Scientist: The target is the bacterial gliding motility lipoprotein GldH: MKIKFHYFLIVFVLFNSCLKKSKNVNFINIENDIWSVTDSLFFNFKDLDSEKKYFAQLTVKHKTDYYYQNLILFLQANNQIDTLNLQLAKKNGTWNGKGAGDTRFYSKTLKNLNFDKKDSICIVVNHAMRSANTNQIREIRGVSSVGLEIIKED

The starting minibinder is: EIIKAKDLTEEEFKEFLEIEEELVEDDDPKIVKREDDDGNDVYYLLVKKNGKIFQFILAVPKSQ

Folding the sequences together gives this model.
């Protein structure tokens, strides 16, 4: 019973941390951890206050077999396209994301989204991986899901 | 003039993706290294196409 109490407490803390920050959260699974350059991820958010400012938190769930140090994304909102360069690993190969086993969660706060004073938004995400020695990298392996949370500034 | 992806319209974004498919055929591409605000090395490919300069961030293989 004593060992189960410590396990229960750890799990409880992790759940409370995630749930406390969620207001408008969507996760999209990437089938078989294979993300094609043509696979657009559509994040729809409704019931936004058109007179408030919002920011976003992007979360990438990835496997430790992900080949690259970074993940480059195109994020489109209201006809504006931003390029995100997510440093999933340090130069020495250590993952920056949190997790255990073969899975890591990397999160980044996005400050410059354009909501155009609307009560809803569709945010489109594509990978933008490219190598100097090859054309665009059409398929990347090791990304399991992408999550986007929209958070109202108070 | 340097054009970044964040400055593109939806139609320019589609054109940008087509340019990615043509990079191996472009003349005189340049690779530049910059440092981001967190001290990470960021590699850029600069490509001249149709009188415009496009900037692409490059994937970096992970070291062991």
């Amino acid at each position: 019973m004593k060992i189960k109490f410590h396990y229960f407490l750890i799990v409880f803390v992790l759940f409370n941390s995630c749930l406390k920050k969620s207001k408008n959260v969507n996760f999209i699974n990437i089938e078989n951890d294979i993300w094609s350059v043509t696979d657009s991820l559509f994040f729809n958010f409704k019931d936004l206050d058109s007179e408030k400012k919002y920011f976003a938190q992007l979360t990438v769930k990835h496997k430790t077999d992900y080949y690259y140090q970074n993940l480059i994304l195109f994020l489109q909102a209201n006809n504006q396209i931003d390029t995100l360069n997510l440093q999933l690993a340090k130069k020495n190969g250590t993952w920056n994301g949190k997790g255990a086993g073969d899975t890591r969660f990397y999160s980044k706060t996005l400050k410059n989204l354009n909501f155009d004073k609307k009560d809803s938004i569709c945010i489109v995400v594509n990978h933008a991986m490219r190598s100097a020695n090859t054309n665009q990298i059409r398929e990347i392996r090791g990304v399991s899901s992408v999550g986007l949370e929209i958070i109202k500034e108070d | 003039e340097i054009i970044k992806a964040k400055d593109l319209t939806e139609e320019e974004f589609k054109e940008f993706l087509e340019i990615e498919e043509e990079l191996v055929e472009d003349d005189d591409p340049k690779i530049v290294k910059r440092e981001d605000d967190d001290g990470n090395d960021v590699y850029y490919l600069l490509v001249k196409k149709n009188g415009k300069i496009f900037q692409f961030i490059l994937a970096v293989p992970k070291s062991q």

Colleague: All structures and effects on binding here are computed predictions, presumably reasonable but not measured.

Scientist: Would changing the binder's E to L at position 20, D to G at 36 and L to D at 58 disrupt binding?

Colleague: Yes, predicted binding falls sharply. The salt bridge to target R130 moves from position 20 to 58, and packing against target A132 disappears. The new bridge apparently cannot repay the losses, so the starting design remains the incumbent.

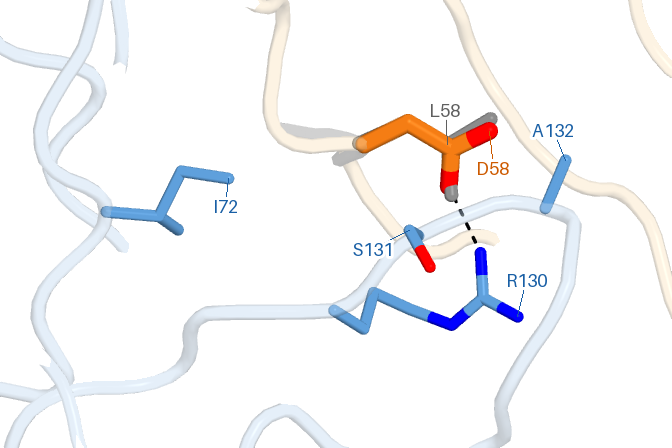
L to D at position 58 beside target R130 and A132, with the old side chain gray, the new orange and target residues blue. Here and below, any dashes link polar atoms that lie close in one sampled model; some don't hold up in repeat predictions, and the text doesn't count them.

Scientist: Is binding impaired by L to W at position 58, P to W at 61 and K to V at 62?

Colleague: Yes, severely in the prediction, with no reliable pose. Two tryptophans may crowd the binder's loop, while valine probably lacks lysine's reach toward target G93 and W95.

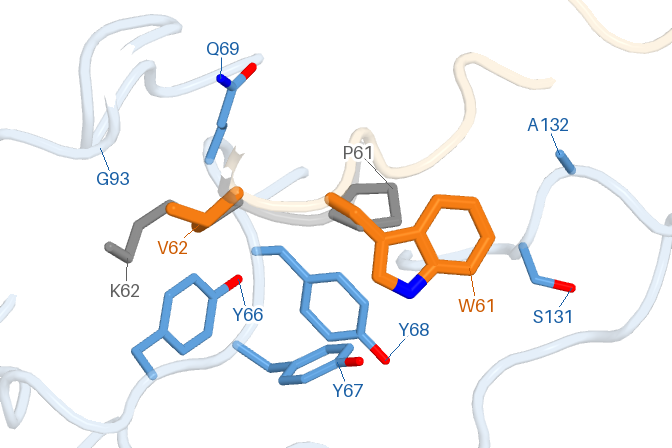
K to V at position 62 and P to W at 61, near target Y67, Y68 and G93.

Scientist: Could you tell me whether F to Y at position 56, I to L at 57 and Q to F at 64 improve affinity?

Colleague: No, predicted affinity drops. Positions 56 and 57 keep their partners and 64 still has none, but the binder shifts, taking its A5 and F13 off target F74.

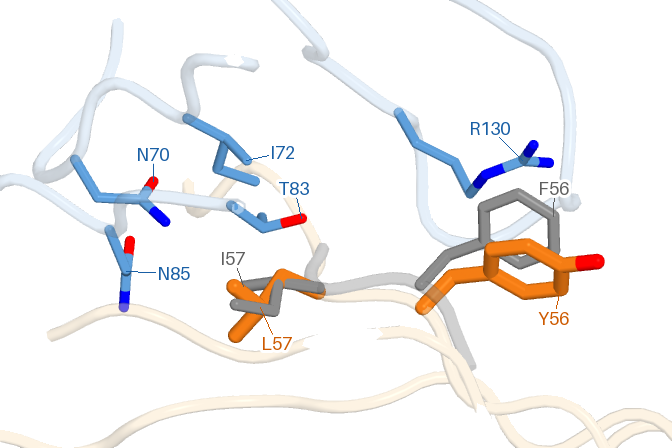
I to L at position 57 and F to Y at 56, near target I72, N85 and R130.

Scientist: I'm tempted to drop E to L at position 10, I to S at 57 and A to Y at 59. Would I miss a better binder?

Colleague: No, expected binding declines steeply, and placement becomes uncertain. Serine may sacrifice hydrophobic contact with target I72, and tyrosine may not fit where alanine meets target Y68 and M129.

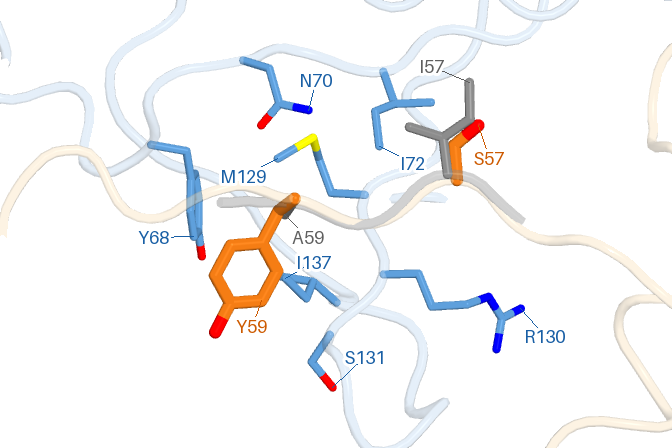
A to Y at position 59 and I to S at 57, near target Y68, I72 and M129.

Scientist: Would K to V at position 6, F to E at 56 and V to L at 60 disrupt binding?

Colleague: Yes, modelled binding weakens. Binder L60 keeps the backbone bonds and E56 adds a salt bridge to target R130. However, position 6 loses its backbone bond to target I81, and binder F13 leaves target F74 and I81.

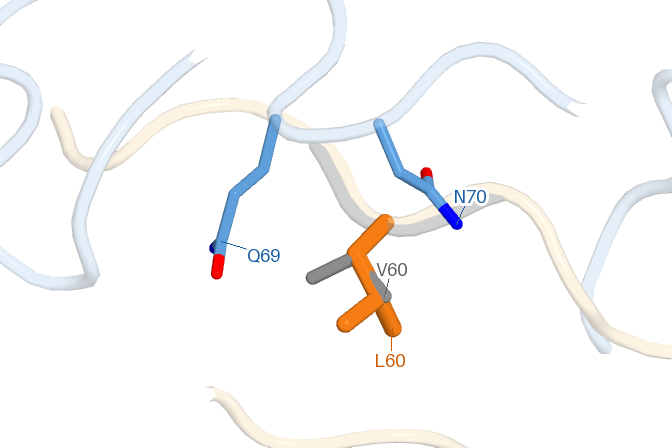
V to L at position 60, beside target Q69 and N70.

Scientist: Is binding impaired by K to Y at position 6, F to E at 56 and K to L at 62?

Colleague: Yes, it's predicted to suffer. Positions 6 and 13 again disengage despite the added salt bridge. Binder L62 still touches target W95 but cannot donate lysine's hydrogen bond to target G93.

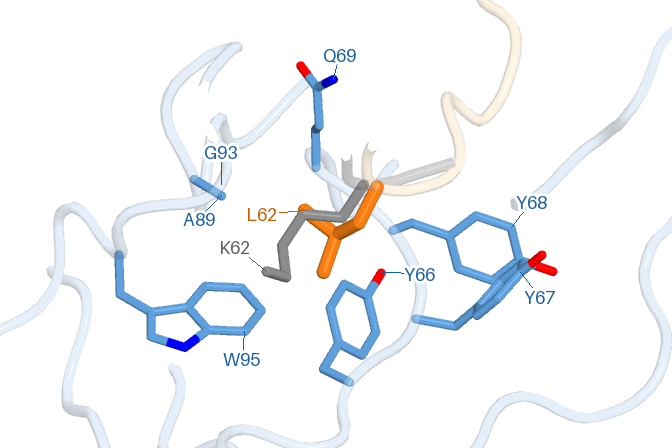
K to L at position 62, near target Y68, G93 and W95.

Scientist: Do V to M at position 24, F to Q at 56 and L to E at 58 improve affinity?

Colleague: No, computed affinity plunges, and no trustworthy pose emerges. The incumbent's F56 and L58 both lie against target R130, suggesting that this arginine needs nonpolar neighbours as well as polar partners.

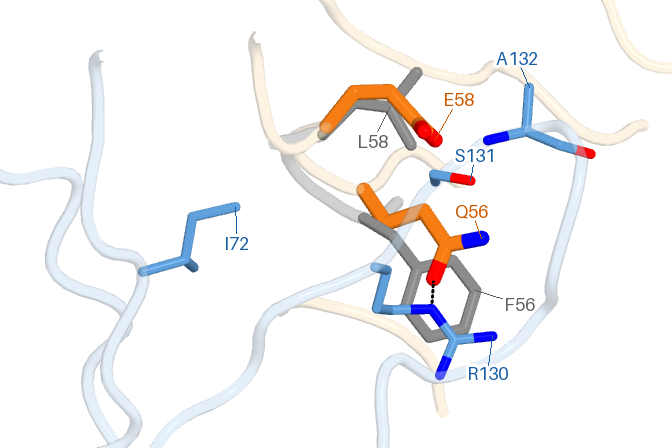
L to E at position 58 and F to Q at 56, near target R130 and A132.

Scientist: Would skipping E to R at position 21, D to E at 41 and A to F at 59 mean missing a better binder?

Colleague: No, predicted binding is far weaker, with the pose unresolved. Position 59 again receives a bulky ring, while reversing the charge at 21 presumably breaks its salt bridge to target R138.

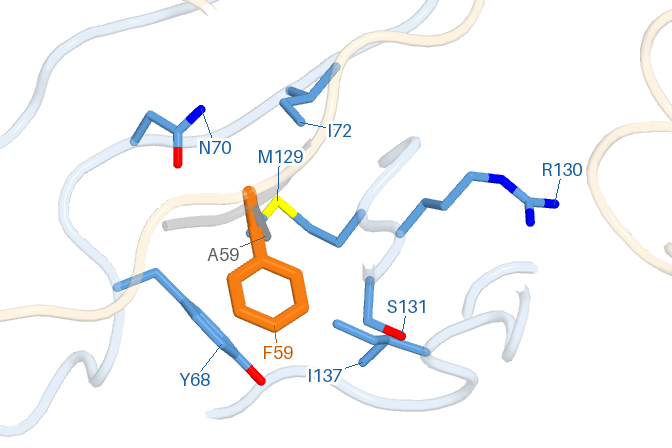
A to F at position 59, near target Y68, M129 and R130.

Scientist: Would F to Y at position 13, E to P at 20 and N to L at 40 disrupt binding?

Colleague: Yes, badly, in a prediction that cannot place the binder reliably. Proline may distort the helix, and it removes the charge that pairs with target R130.

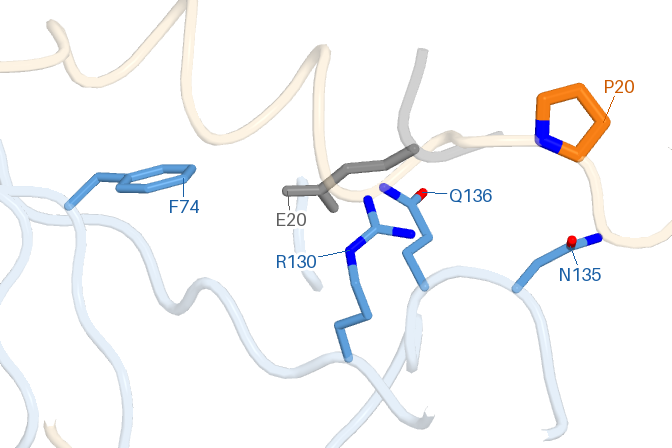
E to P at position 20, overlaid on the incumbent's pose near target F74, R130 and Q136.

Scientist: Is binding impaired by L to I at position 23, D to N at 41 and K to R at 62?

Colleague: Not at all; predicted binding is enhanced, and this variant becomes the incumbent. Binder R62 keeps lysine's partners, I23 grazes target T134, and N41 gives up the salt bridge to target K91. These contacts don't explain the gain.

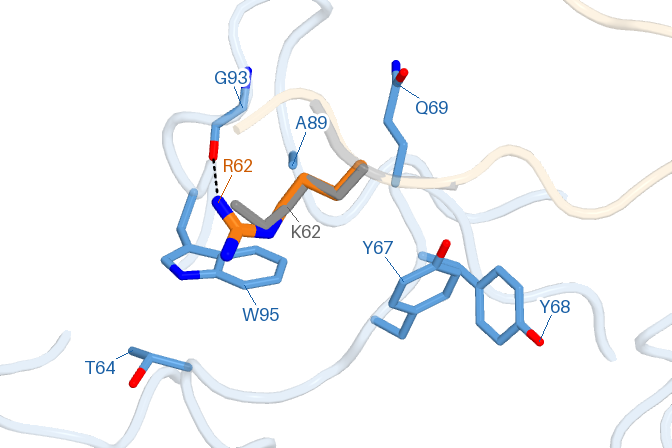
K to R at position 62, near target Y68, G93 and W95.

Scientist: Could you tell me whether F to T at position 13, L to K at 45 and R to E at 62 improve on that incumbent?

Colleague: No, expected affinity drops greatly, without a dependable pose. Threonine offers target F74 and I81 less surface, and glutamate cannot replace arginine as a donor to the backbone of target G93.

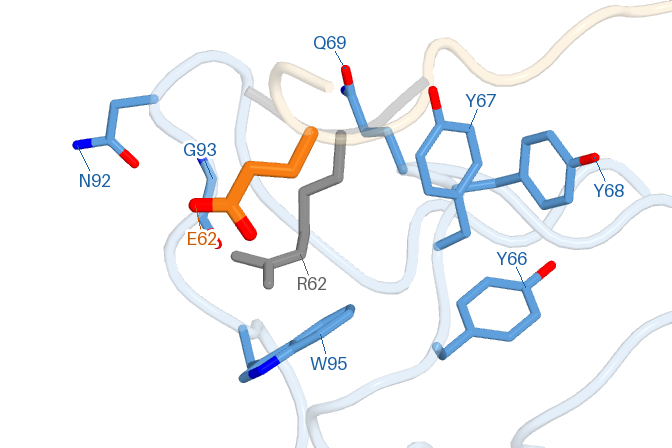
R to E at position 62, overlaid on the incumbent's pose near target G93 and W95.

Scientist: If I drop A to I at position 5, V to T at 60 and R to L at 62, do I miss a better binder?

Colleague: No, modelled binding declines. Binder I5 adds contact with target I81 and T60 preserves the backbone bonds, but L62 again loses target A89 and G93, a plausible cause.

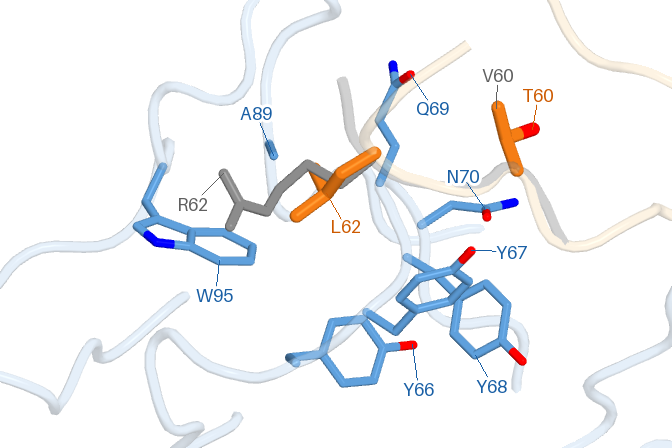
R to L at position 62 and V to T at 60, near target Q69, A89 and W95.

Scientist: Would F to K at position 16, E to K at 21 and E to D at 35 disrupt binding?

Colleague: Yes, binding is predicted to weaken. Neither lysine holds a steady contact. Losing phenylalanine's packing against target F74 may outweigh the new salt bridge from binder D35 to target K91.

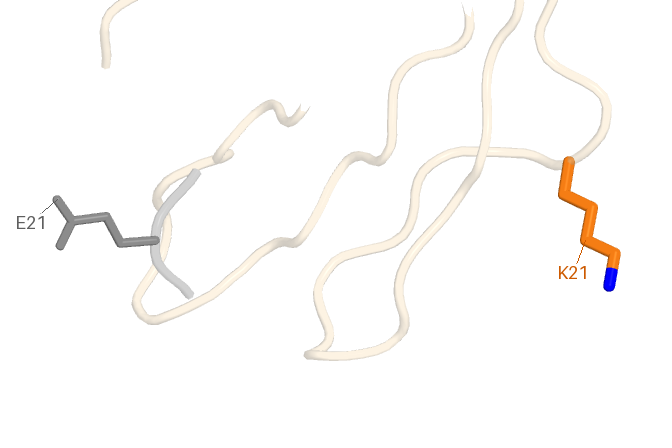
E to K at position 21, with the incumbent overlaid on the new pose and no target residue close enough to draw.

Scientist: Is binding impaired by F to Q at position 56, P to A at 61 and S to N at 63?

Colleague: Yes, heavily by prediction, leaving the pose in doubt. The replaced residues touch target R130, Y67 and N92, respectively. Losing the aromatic ring and proline's rigidity could both matter.

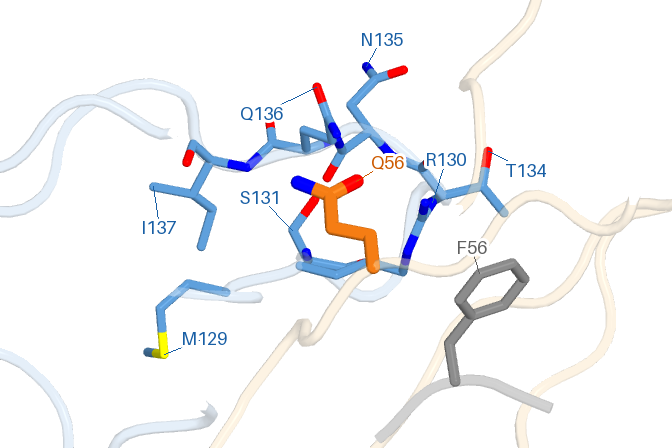
F to Q at position 56, overlaid on the incumbent's pose near target R130.

Scientist: Does affinity improve with E to H at position 20, L to S at 58 and A to D at 59?

Colleague: No, computed affinity is much lower, with no convincing placement. All three original residues engage target R130, so this variant probably disturbs charge pairing and close packing together.

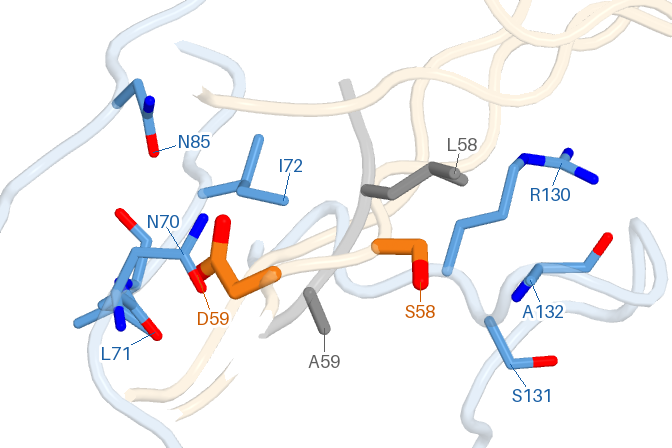
A to D at position 59 and L to S at 58, overlaid on the incumbent's pose near target N70 and R130.

Scientist: Would omitting L to A at position 8, N to Q at 40 and L to A at 45 cost me a better binder?

Colleague: No, predicted binding declines. Binder Q40 gains a hydrogen bond to the backbone of target A89, but the pose moves and binder L58 leaves target R130. The replaced leucines hardly meet the target, so they may support the binder's fold.

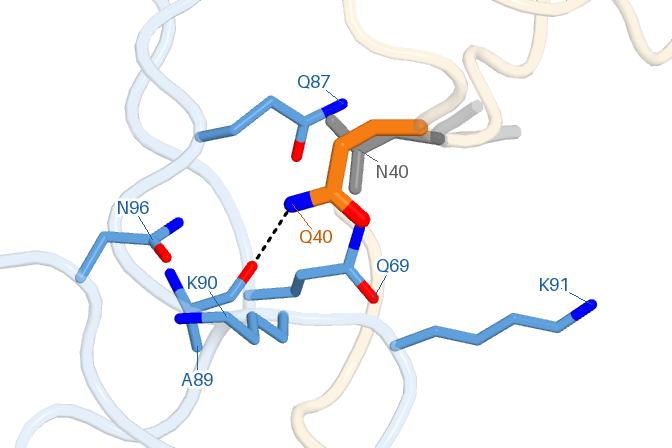
N to Q at position 40, near target Q87, A89 and K90.

Scientist: Would A to I at position 5, I to L at 19 and E to Q at 20 disrupt binding?

Colleague: No, they enhance predicted binding and are carried forward. Binder Q20 loses the salt bridge but stays against target R130, hydrogen-bonding to it through the binder's backbone. It also meets target F74 and bonds to the backbone of target A128. Position 5 trades target F74 for I81, and binder L19 brushes target R130. A neutral amide may suit this partly hydrophobic site, though no change is isolated.

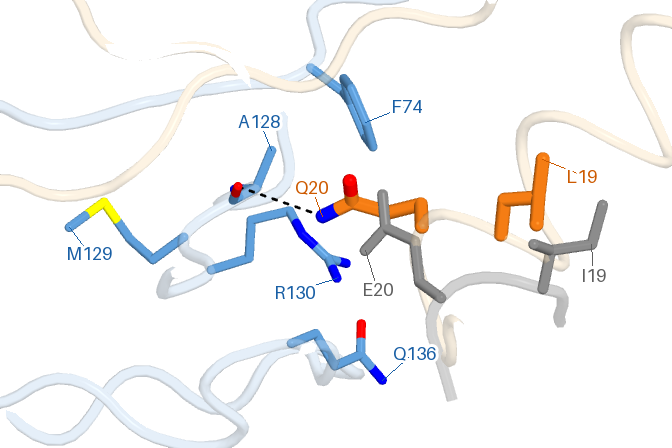
E to Q at position 20 and I to L at 19, near target F74, A128 and R130.

Scientist: Which design is best overall?

Colleague: The predictions favor this incumbent, carrying I5, L19, Q20, I23, N41 and R62: EIIKIKDLTEEEFKEFLELQEEIVEDDDPKIVKREDDDGNNVYYLLVKKNGKIFQFILAVPRSQ

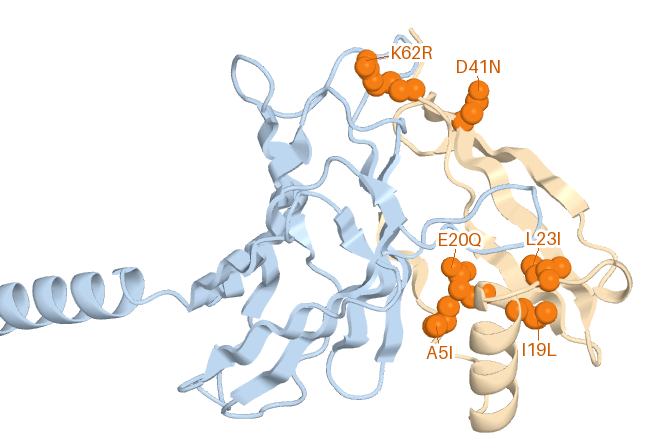
The final complex, with the target pale blue, the binder pale orange and changed side chains as orange spheres.

Scientist: So what does GldH want from a binder?

Colleague: The predictions favor a loop at binder positions 58 to 62 whose backbone bonds to target Y67, Q69, N70 and R130. They prefer hydrophobic F56, I57 and L58, small A59, and a long, positive hydrogen-bond donor at 62 reaching target G93. Binder I5, F13 and F16 cover the target's hydrophobic F74 and I81, with glutamine at binder position 20 supplying hydrogen bonds nearby.

Because the changes come in groups, the warnings are inferences: avoid bulk or charge at 59, polar replacements at 56 to 58, hydrophobic or acidic residues at 62, and proline at 20. An added salt bridge seems poor compensation for lost packing.